Client: The target is methylated-DNA--[protein]-cysteine S-methyltransferase from Ruegeria, and the binder is a 91-residue minibinder.

Target sequence: MLSLGTDAFPDRPGLRLQGLDTPLGTMIAACDDQRLHLLEFSDRRALPRQLRRLFRAFDGDIGFGRFPLTDRVERQLADFLEGRTERFDLPLALHGTDFSREVWLALMTLPAGKTISYGDLARRVGRAQSVRAVARANGANQIAIIIPCHRVIAADGALTGYGGGLWRKRWLIEHEARWQSSEGGEV

Starting binder: SKVMKLRRIQLPIFLAIQKLEKGGGNMSKEEIKKLKEEAIEVANRLLKNLNENGEFDKDSEDAKRFKELMEKLVENGMPKEPYEAFKKFVE

Here is the predicted structure of the unmutated complex.
């Protein structure tokens, strides 16, 4: 009798959590075989709730490990944080309301080295009167760095808040300034 | 739920396992890698086989093996604090 062993099937979770070491601390990546569902700092207070939501969405089919996509996430994140690239090319799963997804998709159009205000983001999504709702959607981001919610600041330049802590927001904005001059066209 | 609490306590253990590249013991990098891979497989089986109350059989072969693997990893440089917290949780 050829048996694959029942152990092999029970230990193959459909969503897999992997720790990734970064200069900003350890991050948790949650991937299935096709998409990245979560990228978050391991010390964020919201992380247990984010994981609980994913646990329910996957009917408890969550464990630890990697997919080939996890290797791509790790490589691209390292390249970005070490200054070798300003871009990500990764398939994402965006868990949220239609409004939140609109905000996150708009964020992904912001180039590294550029910041905008919450009001500017609200205008970009066609919701200029909904700045508070836009700020809440910005803060509900579950795919840190890749969805660049850290690039949104107050109109007066204040950083105001970041789920990963203001030190990480400042670090990311300062790190990304290396790409500012390539964006500044002079005539 | 008890399952989410167990996963929250286990996350620091998995981070410690994943960070161990080489330890203070005599084990090779390849031997550490095999221990780490087995520890993750066993932990995933324990999580999959929780009862409806979120409990696992502490006398199962997987529970005994997980304990053995964690002790070996701690002996080879893994921080013991996450594992000690886990032991207190499962008694």
């Amino acid at each position: 009798m050829l048996s694959l062993g029942t152990d092999a099937f029970p230990d193959r979770p459909g969503l897999r959590l992997q720790g990734l070491d970064t200069p900003l601390g350890t991050m948790i990546a949650a991937c299935d075989d096709q998409r990245l569902h979560l990228l978050e700092f391991s010390d964020r207070r919201a992380l247990p709730r984010q994981l609980r939501r994913l646990f329910r969405a996957f009917d408890g089919d969550i464990g630890f490990g990697r997919f080939p996509l996890t290797d791509r996430v790790e490589r691209q994140l390292a390249d970005f944080l070490e200054g070798r690239t300003e871009r990500f090319d990764l398939p994402l799963a965006l868990h949220g309301t239609d409004f939140s997804r609109e905000v996150w998709l708009a964020l992904m159009t912001l180039p590294a080295g550029k910041t905008i205000s919450y009001g500017d983001l609200a205008r970009r999504v066609g919701r200029a009167q909904s700045v508070r709702a836009v700020a809440r959607a910005n803060g509900a981001n579950q795919i840190a760095i890749i969805i660049p919610c850290h690039r949104v600041i107050a109109a007066d330049g204040a950083l105001t808040g970041y789920g990963g802590g203001l030190w990480r927001k400042r670090w990311l904005i300062e790190h990304e300034a290396r790409w500012q001059s390539s964006e500044g066209g002079e005539v | 739920s008890k399952v989410m609490k167990l996963r929250r306590i286990q996350l620091p253990i998995f981070l410690a396992i994943q960070k161990l590249e080489k330890g203070g013991g005599n084990m090779s990098k390849e031997e550490i890698k095999k221990l780490k891979e087995e520890a993750i497989e066993v932990a995933n089986r324990l999580l999959k086989n929780l009862n409806e109350n979120g409990e696992f059989d502490k006398d199962s072969e997987d529970a005994k093996r997980f304990k053995e693997l964690m002790e070996k990893l701690v002996e080879n440089g893994m921080p013991k604090e996450p594992y000690e917290a886990f032991k207190k949780f499962v008694e």

What does the site look like?

Consultant: It spans strands, a helix and neighboring loops on the target. The binder's first helix lies across all three, while its second meets the loops around target P13 and F64. Every structure and binding outcome here is a computed prediction, with nothing measured in an assay.

Client: Binder Q18, in the first helix, hydrogen bonds to the target's own Q18 and the backbone of target G19. What does Q18F do?

Consultant: Predicted binding is far weaker than for the start, and the variant has no reliable pose. Phenylalanine's side chain cannot make those hydrogen bonds, which probably accounts for the loss, though its bulk may also matter.

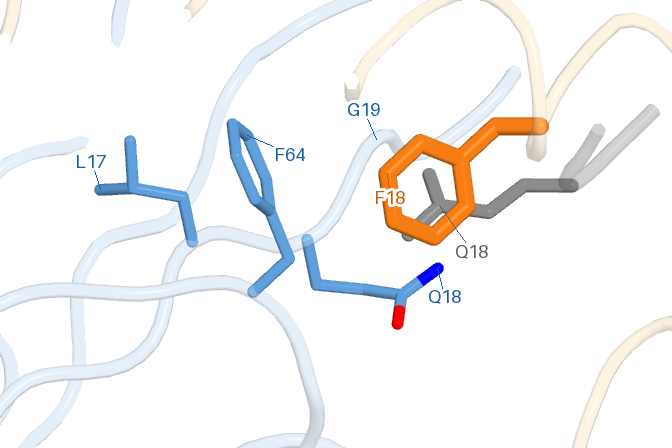
Binder Q18F overlaid on the earlier pose, with the old side chain gray, the new one orange, and target L17, Q18, G19 and F64 blue. Here and below, any dashes link polar atoms that lie close in one sampled model; the text counts only contacts that most of the models share.

Client: One turn away, binder F14 rests against target F64. How about F14Q?

Consultant: It ranks far worse than the start, with no dependable placement on the target. A polar amide is likely a poor substitute for one aromatic ring lying against another.

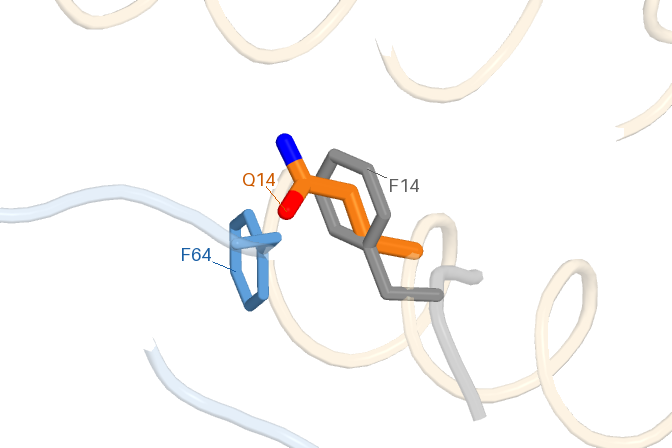
Binder F14Q overlaid on the earlier pose, beside target F64.

Client: In the second helix, binder N44 touches target P13 and G63 and hydrogen bonds to the backbone of target F64. What happens with N44I?

Consultant: The variant falls far below the start, and its pose is uncertain. Isoleucine offers no side-chain partner for a polar backbone group, so the missing hydrogen bond is a plausible cause.

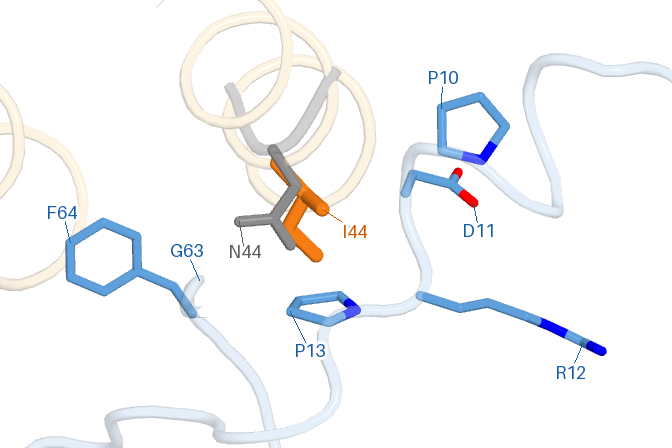
Binder N44I overlaid on the earlier pose, near target P13, G63 and F64.

Client: Binder K19, in the first helix, lies against target D21. How does K19M fare?

Consultant: Its predicted binding is much weaker, and no clear pose emerges. Methionine keeps a long, flexible chain but drops the positive charge, which may be useful beside an aspartate.

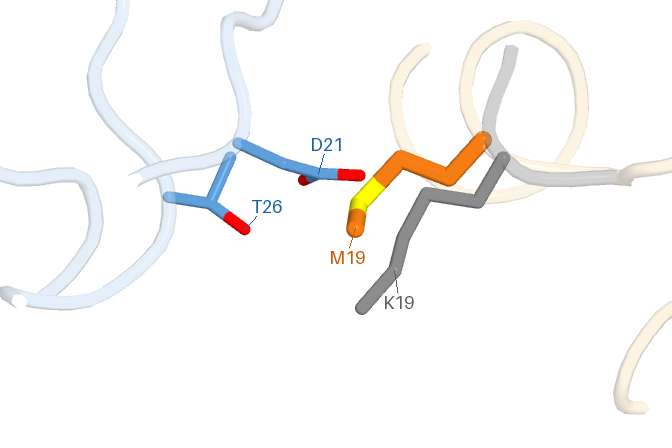
Binder K19M overlaid on the earlier pose, near target D21 and T26.

Client: And L15A? That leucine in the binder's first helix covers target T26 and I28.

Consultant: It ranks much worse than the start. There is no trustworthy pose to inspect, but alanine is presumably too short to cover this patch of strand as leucine does.

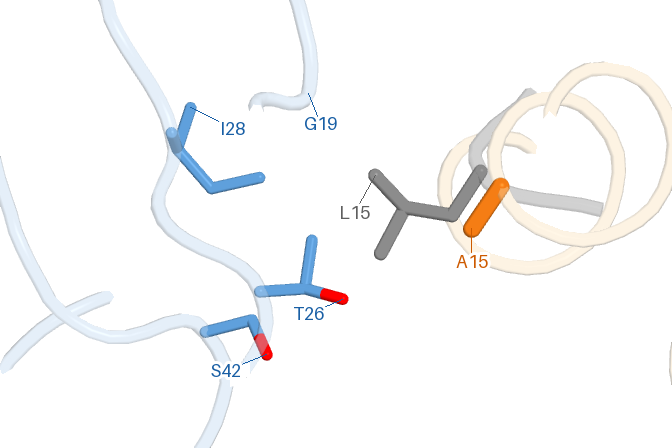
Binder L15A overlaid on the earlier pose, near target G19, T26, I28 and S42.

Client: Binder I40 meets target F64 from the second helix. What comes of I40Y?

Consultant: A large drop in predicted binding. The new contacts are unresolved, but tyrosine's larger ring and polar hydroxyl may fit poorly where a compact hydrocarbon side chain sits.

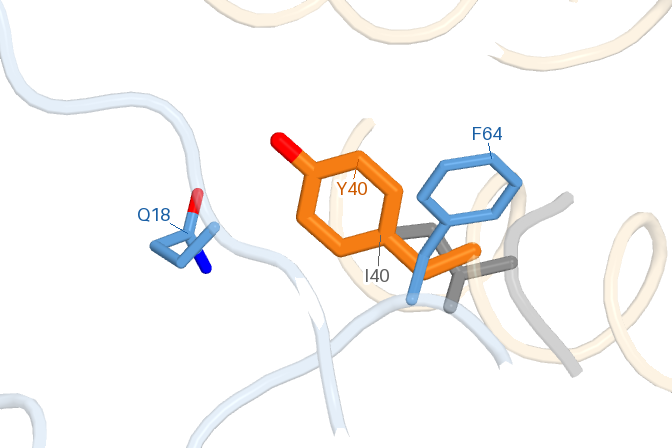
Binder I40Y with target Q18 and F64.

Client: Binder L47, farther along that helix, also touches target F64. What about L47E?

Consultant: The variant ranks far worse and cannot be placed with confidence. Burying a charged glutamate against a hydrophobic ring would be costly, which is the likely problem.

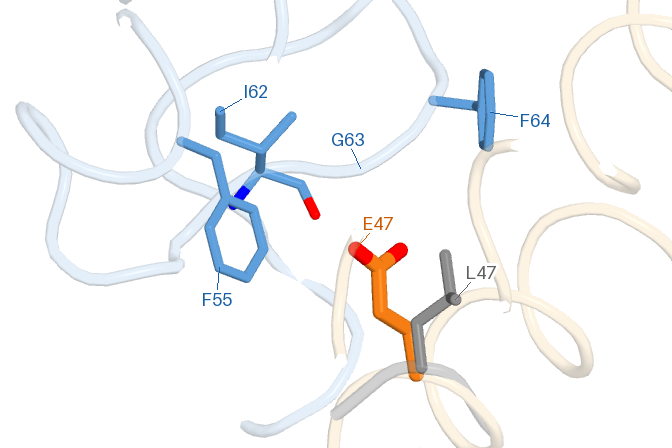
Binder L47E overlaid on the earlier pose, near target F55, I62, G63 and F64.

Client: Back at binder K19, next to target D21, what does K19H give?

Consultant: Far weaker predicted binding and no settled pose, so the start remains the current lead. Histidine is shorter than lysine and mostly neutral. Together with K19M, this suggests a preference for positive charge here, although the starting contacts show no salt bridge.

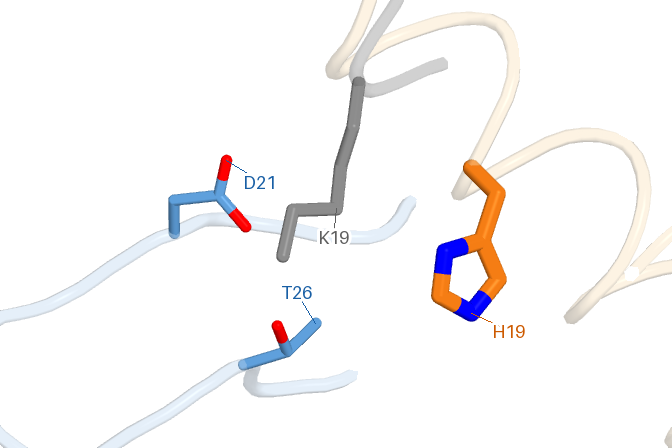
Binder K19H overlaid on the earlier pose, near target D21 and T26.

Client: Binder N51, in the second helix, has no consistent contact with the target. How does N51R compare?

Consultant: It ranks far better than the start and becomes the current lead. The arginine lies against target G60 and D61, forms a salt bridge with D61 and hydrogen bonds to the backbone of target D59. Its length and charge probably let it engage an acidic loop that asparagine leaves unused. Elsewhere, binder R7 loses contact with target F55, and binder N44 with target G63.

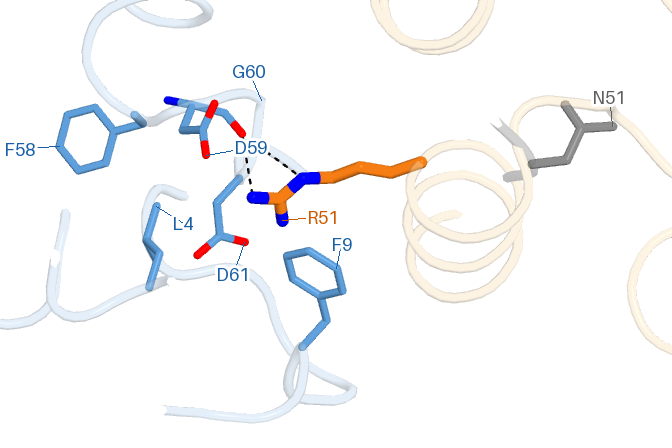
Binder N51R, with the old binder overlaid on the new pose, near target D59, G60 and D61.

Client: Binder L35, in the same helix, also lacks a regular partner on the target. What does adding L35I do?

Consultant: Predicted binding is much stronger, making N51R+L35I the current lead. The isoleucine has no regular target partner either. Compared with the previous lead, binder L11 gains contact with target I28 and binder Q18 a hydrogen bond to target D21. Meanwhile, binder F14 leaves target Q18, and binder K19 loses a hydrogen bond to target T26. The helices may settle differently, but the contacts do not directly explain so large a gain.

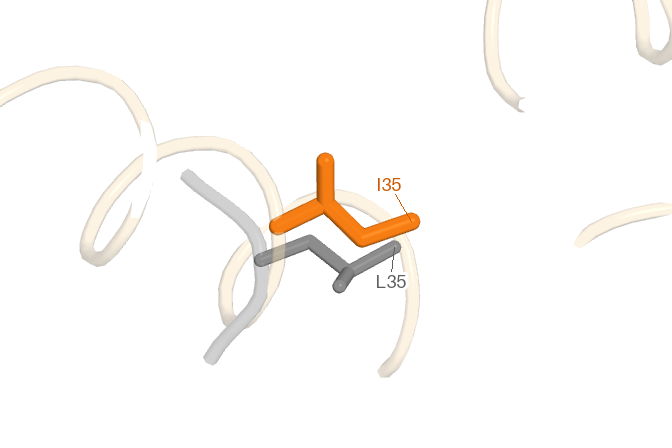
Binder L35I, with no target residue close enough to be drawn.

Client: In the current lead, R7 of the binder's first helix touches target L17 and I62. What is the effect of R7L?

Consultant: It ranks better, and the current lead is now N51R+L35I+R7L. Leucine keeps both contacts and adds target F64. All three partners are hydrophobic, so they likely suit it better than a charged arginine. Binder M4 also picks up target L51, binder R8 meets target P48, and binder R51 hydrogen bonds to the backbone of target G60, while binder K48 loses target P10.

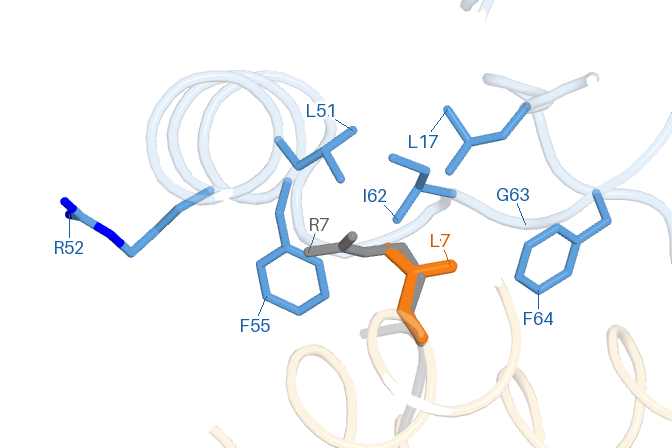
Binder R7L with target L17, F55, I62 and F64.

Client: Binder Q10, in the first helix, sits against target F64. How does Q10S do?

Consultant: Predicted binding is about the same, so the current lead stands. Serine still touches target F64, suggesting that glutamine's length and amide add little here.

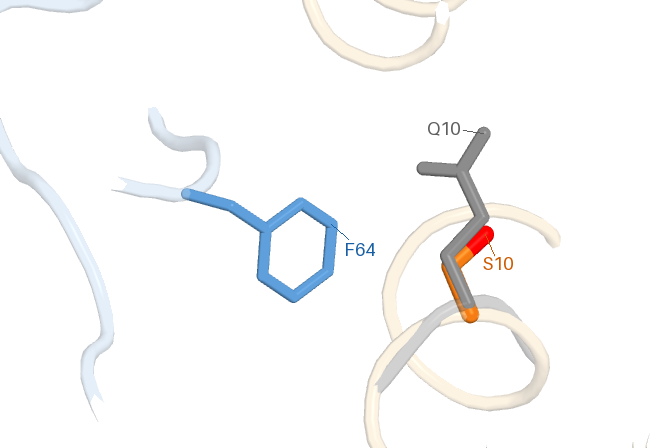
Binder Q10S beside target F64.

Client: Binder L7 now contacts target L17, I62 and F64. What about L7I?

Consultant: It ranks roughly level with the current lead and is not carried forward. Isoleucine keeps target I62 but trades the other two for target F55, which binder S1 now touches too. This hydrophobic patch seems to accept either shape.

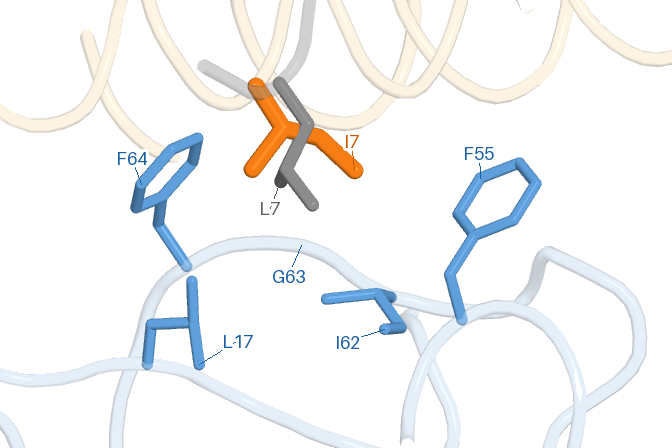
Binder L7I with target L17, F55, I62 and F64.

Client: Binder K48, in the second helix, leans on target D11. What follows from K48V?

Consultant: Little change in rank, and the lysine stays. Valine touches target F9 and R12 instead. Binder R51 exchanges its backbone hydrogen bond from target G60 to D59 and gains a salt bridge with D59, but comes near the like charge of target R12. Binder L7 loses target L17, and binder L11 loses target I28. These gains and losses may cancel.

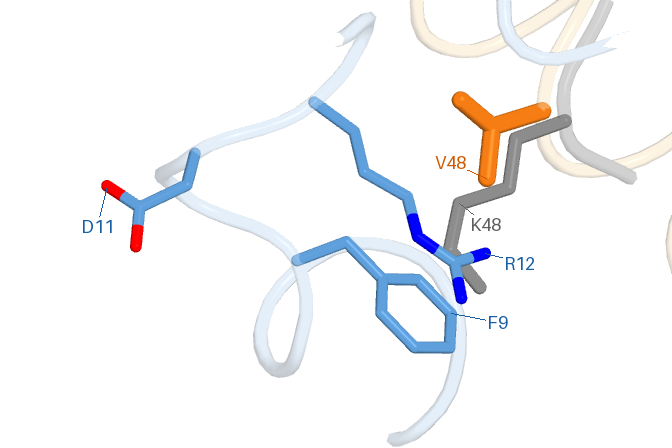
Binder K48V with target F9, D11 and R12.

Client: Binder M4, early in the first helix, lies on L51, R52 and F55 of the target's helix. How does M4L rank?

Consultant: About even with the current lead, which keeps methionine. Leucine holds target R52 and F55 without L51, and binder R8 gains a hydrogen bond to the backbone of target P48. Either hydrophobic side chain appears adequate.

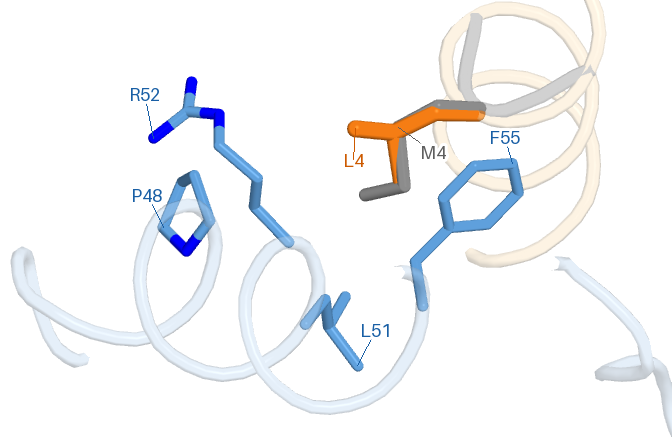
Binder M4L with target P48, L51, R52 and F55.

Client: Returning to binder Q10 and its contact with target F64, what does Q10V do?

Consultant: It leaves predicted binding essentially unchanged, and the mutation is not kept. Valine touches target F64 just as glutamine and serine do, so the position seems tolerant of both polar and nonpolar side chains.

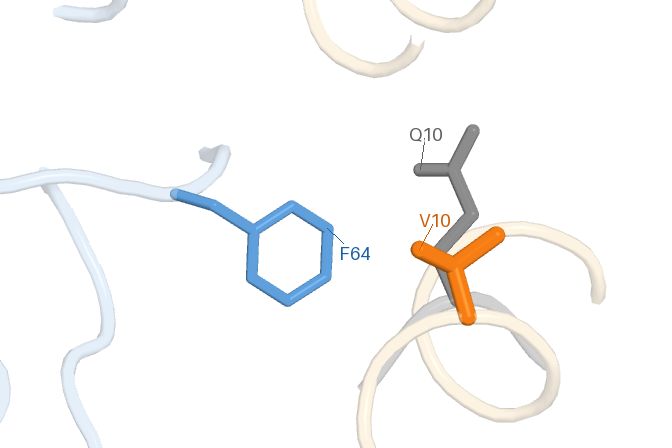
Binder Q10V beside target F64.

Client: Which design is best overall?

Consultant: The one carrying N51R+L35I+R7L. It ranks far better than the start, and its interface is predicted with confidence.

Its sequence: SKVMKLLRIQLPIFLAIQKLEKGGGNMSKEEIKKIKEEAIEVANRLLKNLRENGEFDKDSEDAKRFKELMEKLVENGMPKEPYEAFKKFVE

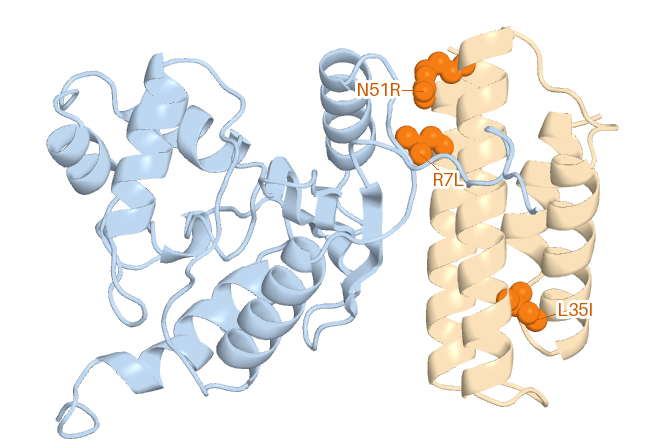
The whole final complex, with the target pale blue, the binder pale orange and the side chains changed by N51R+L35I+R7L as orange spheres.

Client: So what does this target want from a binder?

Consultant: The predictions favor a hydrophobic center around target F64, supplied by an aromatic ring at binder F14 and aliphatic side chains at binder I40 and L47. Binder L11 and L15 extend that cover to target I28. Leucine or isoleucine suits binder position 7, beside target I62, and methionine or leucine suits binder position 4, against the target's helix.

Around that center, they favor matched polar groups: amides at binder Q18 and N44 that hydrogen bond to the target's backbone, and arginine at binder position 51 to reach target D61. They also prefer lysine at binder position 19 and isoleucine at 35, although neither has a consistent target contact in the best design. Binder positions 10 and 48 tolerate the replacements tried.

The mutations to avoid, judging by predicted binding in the starting design, put polar or charged groups at binder positions 14 and 47, a bulky tyrosine at 40 or a short alanine at 15, remove the charge at 19, or swap the amides at 18 and 44 for hydrophobic side chains.